# Side-chain swaps in a minibinder against a thioredoxin family protein

The target is a thioredoxin family protein from Gammaproteobacteria.

Target sequence: MSCALLALTLAASPAAGADDELLRALPAYATAFDTGRDPQADLVAARAGAAAAGHRVLVMVGGDWCVWCFLLDRHLKMDPEAARLFYGGFEVLRVYYGDDNTNQDFLARFPEFHLFPHFFVVDSAGSVLASIDADVIIGDARYDTALIRELVHQWGPASR

Starting binder: NYDSFKDWTDDEIDVVVDLLFSAYKENPKIFKPPKELQSSKKNRKSLIDEMVKFVEENKLDKLDDEELEEKKEEFKKIVKEKKKQ

Predicted structure:
Amino acid sequence: MSCALLALTLAASPAAGADDELLRALPAYATAFDTGRDPQADLVAARAGAAAAGHRVLVMVGGDWCVWCFLLDRHLKMDPEAARLFYGGFEVLRVYYGDDNTNQDFLARFPEFHLFPHFFVVDSAGSVLASIDADVIIGDARYDTALIRELVHQWGPASR
Amino acid sequence: NYDSFKDWTDDEIDVVVDLLFSAYKENPKIFKPPKELQSSKKNRKSLIDEMVKFVEENKLDKLDDEELEEKKEEFKKIVKEKKKQ
């Protein structure tokens, strides 16, 4: 037993377990763009998860070809606060778009968009509340945790 | 537009280009966008379009790390010059 372990009564025990538990509990549709998933079925599951958490669904459209999707994932990996805000503040649903599968049957029911990633806010009843360009969370030419916090504050809670 | 470098400072260009080359080294597939997204007008100042073009024209997949670093610095200059146009 090191002196650092004995000093745990003096050091704040971080809530890292809560953040780690959140990330480990994420459904498969939240963390990957998968050409083989059924986004209609996933949205049903995401709406149920959002209802249970008192949050909304954040639909994120992109793919493994999407540079700004990759850079978002890097930002979330490097900044635990950003990950906690993003995954803890929304029920996140990733929907693949690309040459292999455009998911047009699903996406045709949403407003038109042209840049990737693109976001839709969907409430637990299935209503599309917002269509959001990724630039709302990009500042100074890169993703910005404070802007992610603002997005979550505005759209994440179901009572807002 | 987050894909547009028109209004970026030179420092912001440097940071983003560093990020793009680091991302390319990790996953070269991110510069092969769907066909519908590859046709864009040059005067839109799209950074991703410029990077896709640069990857292909300079055969970045054939380069070692030192050569890639040199090409990264070259690409920064290209973007800064195109910003002024």
């Amino acid at each position: 037993m090191s002196c650092a372990l004995l000093a745990l009564t003096l050091a704040a025990s971080p809530a890292a377990g809560a953040d780690d538990e959140l990330l480990r509990a994420l459904p498969a549709y939240a963390t990957a763009f998968d050409t083989g998933r059924d986004p209609q079925a996933d949205l049903v599951a995401a709406r149920a998860g959002a209802a249970a958490a008192g949050h909304r669904v954040l639909v994120m459209v992109g793919g493994d070809w999407c540079v700004w999707c990759f850079l978002l994932d890097r930002h979330l990996k490097m900044d635990p606060e950003a990950a906690r805000l993003f995954y803890g503040g929304f029920e996140v649903l990733r929907v693949y778009y690309g040459d292999d599968n455009t998911n047009q049957d699903f996406l045709a029911r949403f407003p038109e968009f042209h840049l990737f990633p693109h976001f839709f806010v969907v409430d637990s009843a299935g209503s599309v509340l917002a269509s959001i360009d990724a630039d709302v969370i990009i500042g100074d030419a890169r993703y910005d945790t404070a802007l992610i916090r603002e997005l979550v504050h505005q759209w994440g809670p179901a009572s807002r | 537009n987050y894909d547009s470098f028109k209004d970026w400072t030179d420092d912001e260009i440097d940071v983003v280009v560093d990020l793009l080359f680091s991302a390319y080294k990790e996953n070269p597939k991110i510069f092969k966008p769907p066909k519908e997204l590859q046709s864009s007008k040059k005067n839109r100042k799209s950074l991703i379009d410029e990077m896709v073009k640069f990857v292909e024209e300079n055969k970045l997949d054939k380069l070692d790390d030192e050569e890639l670093e040199e090409k990264k610095e070259e690409f920064k200059k290209i973007v800064k010059e195109k910003k002024k146009q």

All structures and outcomes here are computed predictions, and none comes from an experiment.

## I30K

I30K is likely a large setback for predicted binding relative to the starting design, our first reference. The binder's I30 sits in a loop and rests against the target's W65, V67 and F70. With lysine there, the model cannot place the binder reliably, so the new contacts are unknown. A reasonable inference is that this hydrophobic patch offers a charged side chain nothing in return for the water it must shed.

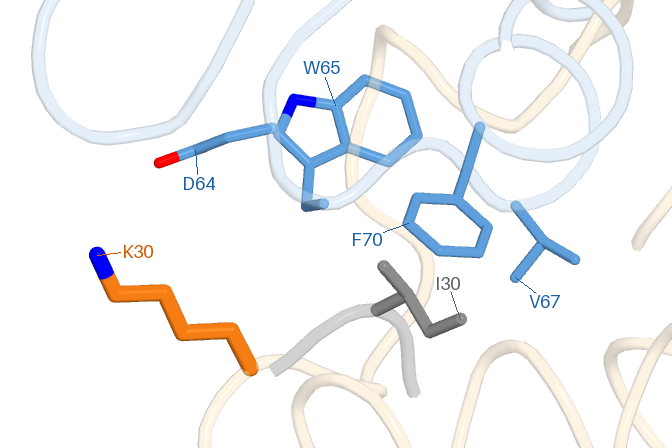
I30K laid onto the earlier pose, with the old side chain gray, the new one orange and the target's D64, W65, V67 and F70 blue. These views use one predicted model apiece and draw its polar contacts as dashes; some don't hold up in repeat predictions, and the text doesn't count them.

## N27F

Carrying N27F, the binder is predicted to bind less well than the reference. Asparagine at this loop position lies against the target's F70, and so does phenylalanine. Pairing two aromatic rings can be favorable, but the swap adds no new partner, and the contacts leave the loss unexplained.

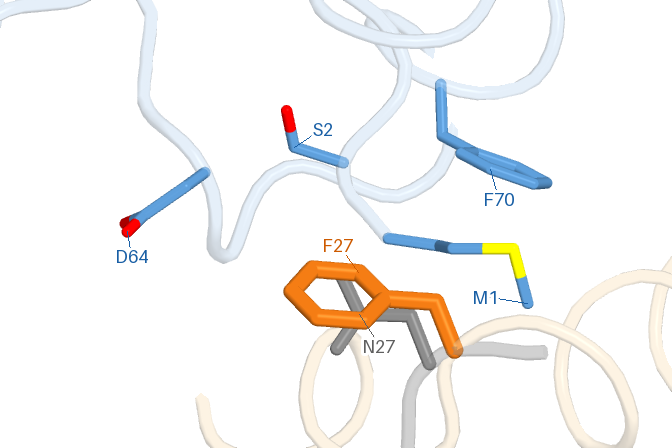
N27F with the target's M1, S2, D64 and F70.

## Y2F

Per the model, Y2F probably enhances recognition of the target, and this variant becomes the reference. Y2, in the binder's N-terminal loop, nestles among the target's W68, L115, F116, A134, D135 and I138 and hydrogen-bonds to the F116 backbone. Phenylalanine gives up that bond but keeps most of the packing, exchanging F116 for D133. Elsewhere, binder L19 gains contact with target R142. The largely nonpolar site seems to value the ring more than the hydroxyl, whose hydrogen bond may not repay the cost of burying it.

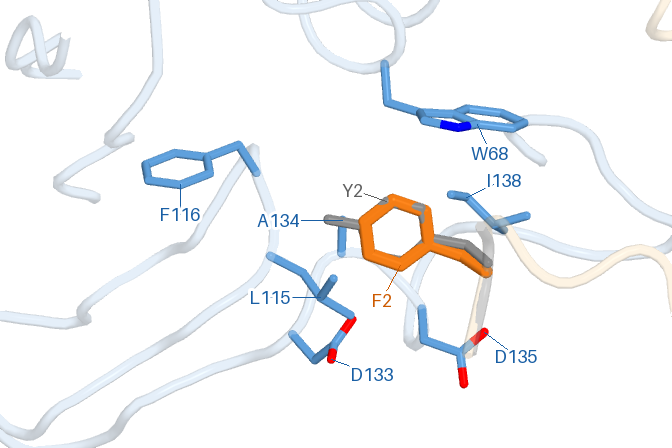
Y2F among the target's W68, L115, F116, D133, A134, D135 and I138.

## E12P

E12P is expected to be a step backward. E12, in the binder's first helix, lies against the target's D140 despite their shared negative charge. Proline removes that pairing but only grazes target A141, and binder V15 loses contact with target R142. Proline also lacks the amide hydrogen used in helical hydrogen bonds, so a disturbed helix may outweigh any electrostatic relief.

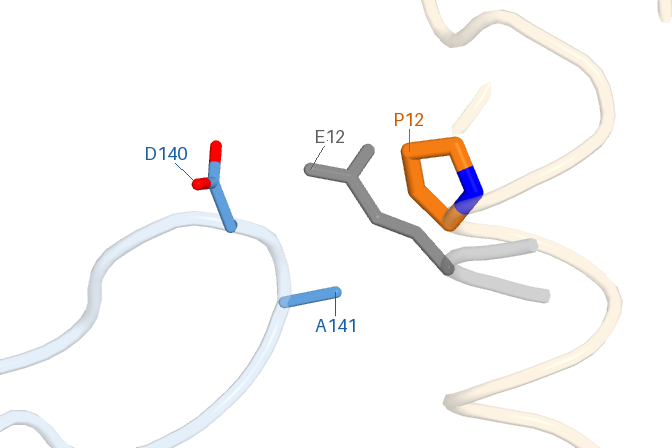
E12P with the target's D140 and A141.

## F2I/E12D

With F2I/E12D, the binder has weaker modelled binding than the reference. Isoleucine at position 2 holds on to the target's W68, D135 and I138 but lets go of L115, D133 and A134, although binder D3 picks up L115. The shorter acid at position 12 only brushes target D140 and A141. Both swaps reduce reach, and either could be responsible.

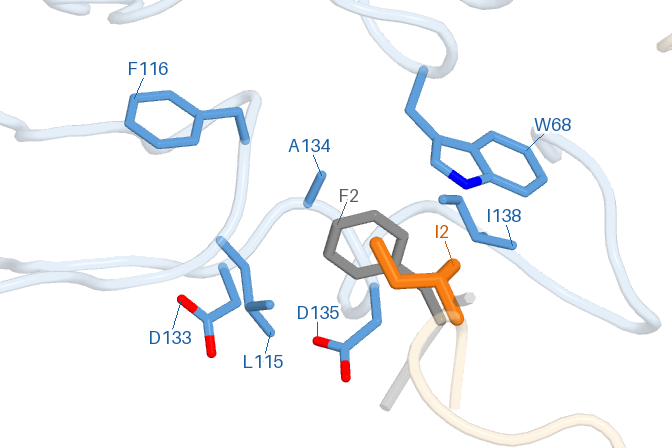
F2I with target residues including W68, L115, A134, D135 and I138.

## K35Y

The model suggests that K35Y severely impairs recognition. In the reference, the backbone of this binder loop residue hydrogen-bonds to the target's D99. Tyrosine loses the bond and lies against target W65 instead, while binder L19 parts from target R142. A side chain can influence where its backbone sits, and lysine may suit the acidic surroundings of D99 better than a bulky ring does.

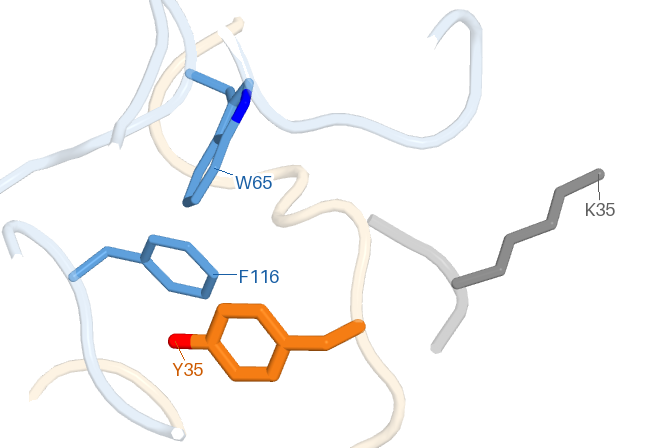
K35Y with the target's W65 and F116, the old binder laid onto the new pose.

## W8I/K35Y

W8I/K35Y is a predicted setback. Binder loop residue W8 had touched the target's A141 and K35 had bonded to its D99, but neither replacement keeps a stable contact. The binder shifts: its E12 and V15 meet target A141 and its I30 meets target C66, while its F2 leaves target W68, L115 and A134. K35Y is unfavorable by itself, whereas the effect of W8I alone is unknown.

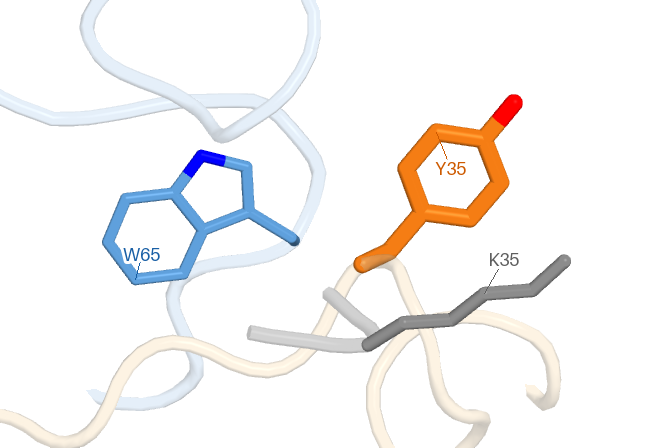
K35Y in the double variant, near the target's W65, with the old binder laid onto the new pose.

## V55I

Carrying V55I, the binder is improved in computed binding, and the new reference holds Y2F/V55I. Position 55 lies in the binder's second helix, where neither valine nor isoleucine makes lasting contact with the target. The contacts therefore do not explain the gain. Isoleucine is larger and somewhat more favorable in helices, so an effect on the binder's own fold is possible.

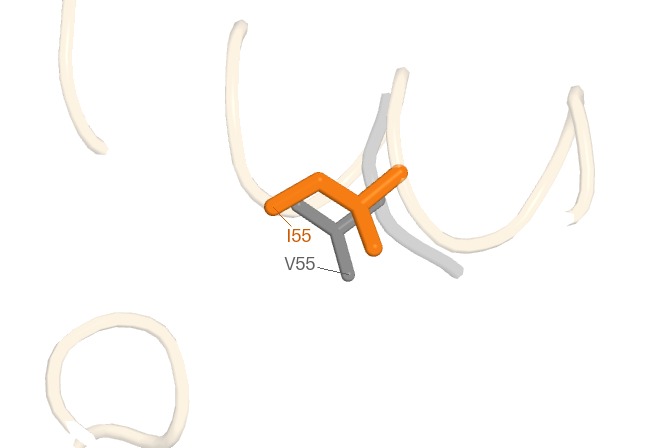
V55I, with no target residue near enough to be drawn.

## L19F/F31M

According to the model, L19F/F31M probably weakens recognition a great deal. L19, in the binder's first helix, skims the target's L71, R74 and R142, and phenylalanine there settles against R142. In the binder's loop, methionine takes over the contact of F31 with target V67. Binder E12 also loses its packing against target D140. The two swaps arrive together, so the loss cannot be assigned to either.

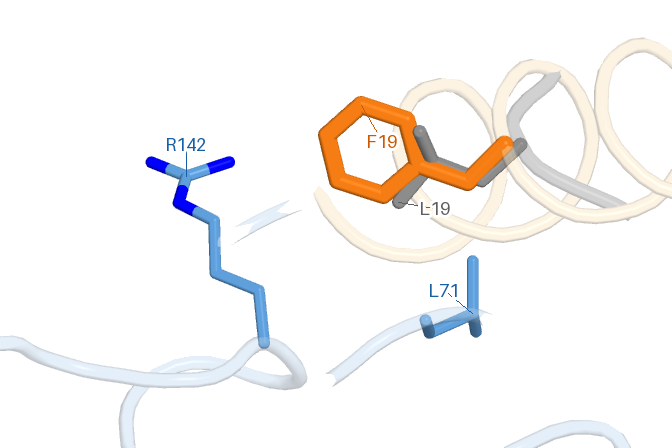
L19F with the target's L71 and R142.

## P34E

P34E is likely a loss for predicted binding. The binder's P34 fits against the target's W65 and G98, whereas glutamate finds no steady partner. The salt bridge from binder K29 to target D64 disappears too. Proline plausibly does two jobs here, stiffening the loop and offering a nonpolar ring to the tryptophan, and a flexible acid does neither.

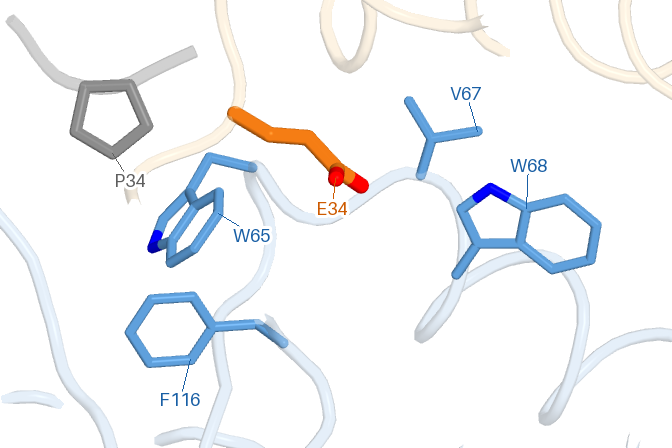
P34E with the target's W65, V67, W68 and F116, the old binder laid onto the new pose.

## E12D/E26R

With E12D/E26R, the binder is expected to bind far more weakly than the reference. Aspartate at position 12 still presents a negative charge to the target's D140. Further along the first helix, E26 had rested on target F70 and formed a salt bridge with target R74. Arginine keeps the F70 contact but sets a positive charge beside R74. That reversal is a natural suspect, though this variant does not isolate it.

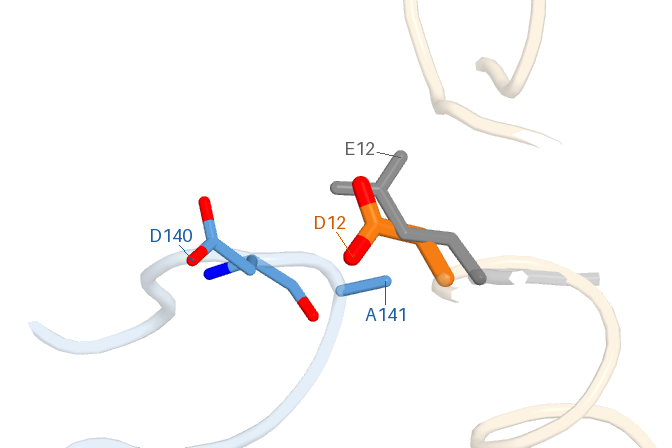
E12D with the target's D140 and A141.

## E26K

Per the model, E26K probably impairs recognition sharply. Lysine leaves the target's F70 and R74, and in a shifted pose it only grazes the target's Y96, D99 and D100. The hydrogen bond from binder S22 to R74 goes, as does the salt bridge from binder K29 to target D64. This single swap supports the inference that an acid facing R74 helps hold the whole binder in register.

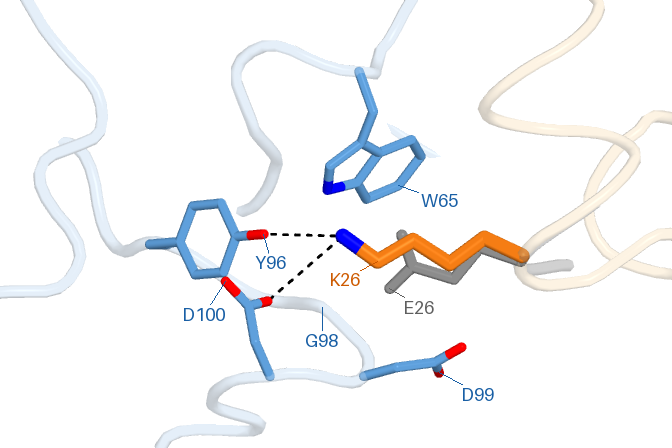
E26K with the target's W65, Y96, G98, D99 and D100, the old binder laid onto the new pose.

## F31I

F31I is predicted to be a major setback. Both side chains touch the target's V67, and the binder even gains contacts, from its N1, L19 and L20 to the target's D135, L71 and V67 respectively. These do not account for the loss. Since the variant containing F31M also fares badly, the ring's size or shape may matter, perhaps in supporting the loop.

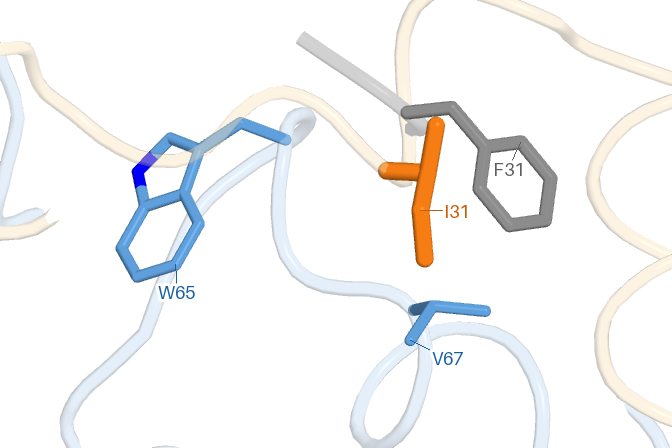
F31I with the target's W65 and V67.

## S22R/E26M

Carrying S22R/E26M, the binder falls below the reference in modelled binding. S22, in the first helix, hydrogen-bonds to the target's R74 through both backbone and side chain, while arginine makes no lasting contact. Methionine at position 26 lies against target F70 and R74 but cannot form a salt bridge. Nonpolar contact appears to be a poor substitute for the polar bonds to R74, although each swap's share is unknown.

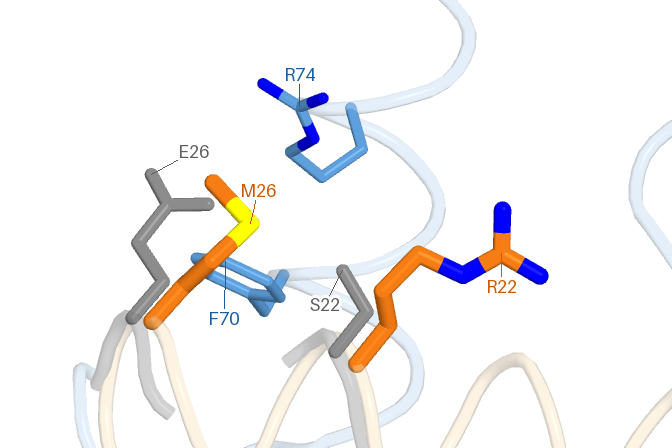
S22R and E26M with the target's F70 and R74.

## E12Y

In the model, E12Y probably leaves recognition about as it was, so the reference stays. Tyrosine removes the like-charge pairing with the target's D140, lies against D140 and A141, and hydrogen-bonds to the A141 backbone. Binder V15 moves from target R142 to A141, binder W8 leaves A141, and binder L19 gains target W68 and L71. The gains and losses may cancel, or these contacts may simply count for little.

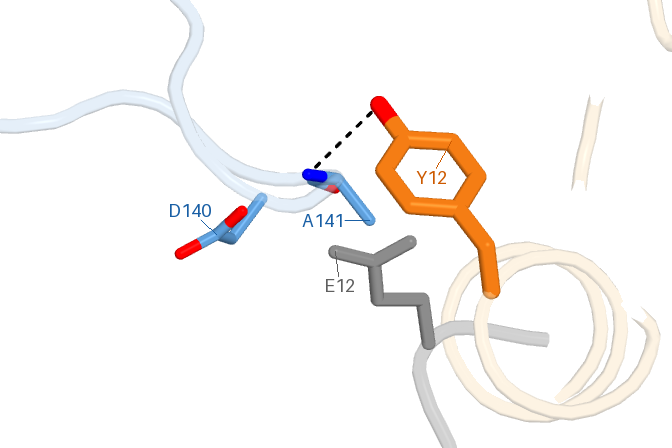
E12Y with the target's D140 and A141.

## E12Q/I30V

E12Q/I30V is likely an improvement in predicted binding, and both swaps join Y2F and V55I in the reference. Glutamine is neutral and only lightly touches the target's D140 and A141. Valine keeps the loop against target V67 and F70 and adds C66. Binder L20 also reaches V67, while binder V16 leaves A141.

Charge relief and a closer loop fit are both plausible, but neither swap is tested alone. E12P and E12Y also remove the charge without a gain, so neutrality by itself is not sufficient.

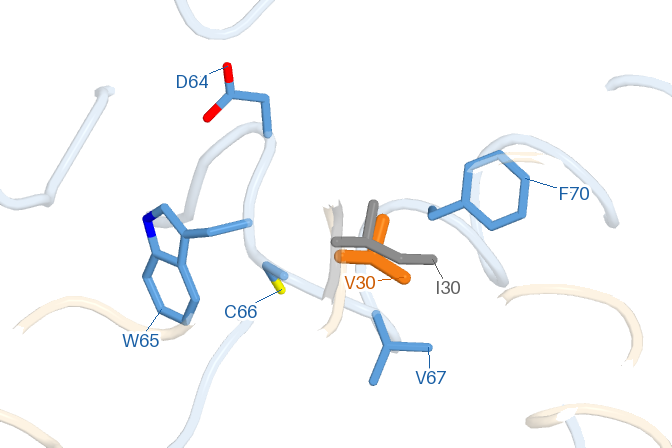
I30V with the target's D64, W65, C66, V67 and F70.

## L19Q

With L19Q, the binder is essentially unchanged in computed binding, and the swap is not kept. Glutamine preserves leucine's contact with the target's R142, adds target L71 and hydrogen-bonds to the backbone of target A141. Binder V15 gains A141, but binder I48 loses target W68. As with E12Y, a new hydrogen bond brings no clear benefit, perhaps because it merely replaces one to water.

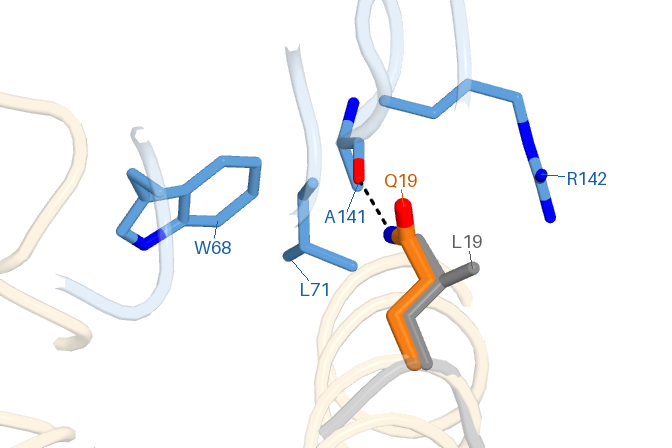
L19Q with the target's W68, L71, A141 and R142.

## The final design: Y2F/E12Q/I30V/V55I

The best design carries Y2F/E12Q/I30V/V55I. It is predicted to bind far better than the starting design, and its interface is modelled with confidence.

Final binder: NFDSFKDWTDDQIDVVVDLLFSAYKENPKVFKPPKELQSSKKNRKSLIDEMVKFIEENKLDKLDDEELEEKKEEFKKIVKEKKKQ

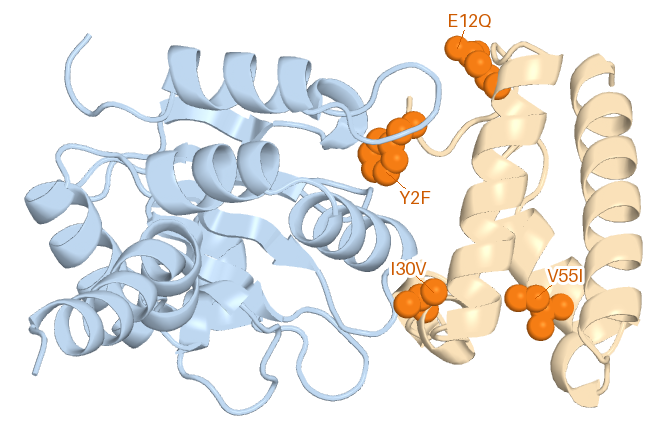
The whole final complex, with the target pale blue, the binder pale orange and the side chains that differ from the start as orange spheres.

## What this target wants from a binder

The predictions favor nonpolar coverage of the target's W65, V67, W68 and F70. At binder position 2, phenylalanine is preferred to tyrosine and spans the site from target W68 to L115 and I138. The central loop does best with a branched hydrophobic residue at 30, phenylalanine at 31 and proline at 34. Binder V16, L20, A23, L37 and I48 complete the modelled packing, though no swap tests them.

Around this patch, the predictions favor matched polar partners: binder S22 and E26 for target R74, and lysine at 35, whose backbone bonds to target D99. Binder K29 and E36 pair with target D64 and Y97 but are likewise untested. Position 19 accepts leucine or glutamine, and position 12 accepts tyrosine or, alongside V30, glutamine. Away from the interface, isoleucine is preferred to valine at 55.

The swaps to avoid, by these predictions, put a positive charge at 26 or 30, glutamate at 34, proline at 12 or an aromatic ring at 27 or 35, or take the ring away from 31. Added contacts alone are an unreliable guide, since they appear in variants predicted to be better, worse and unchanged.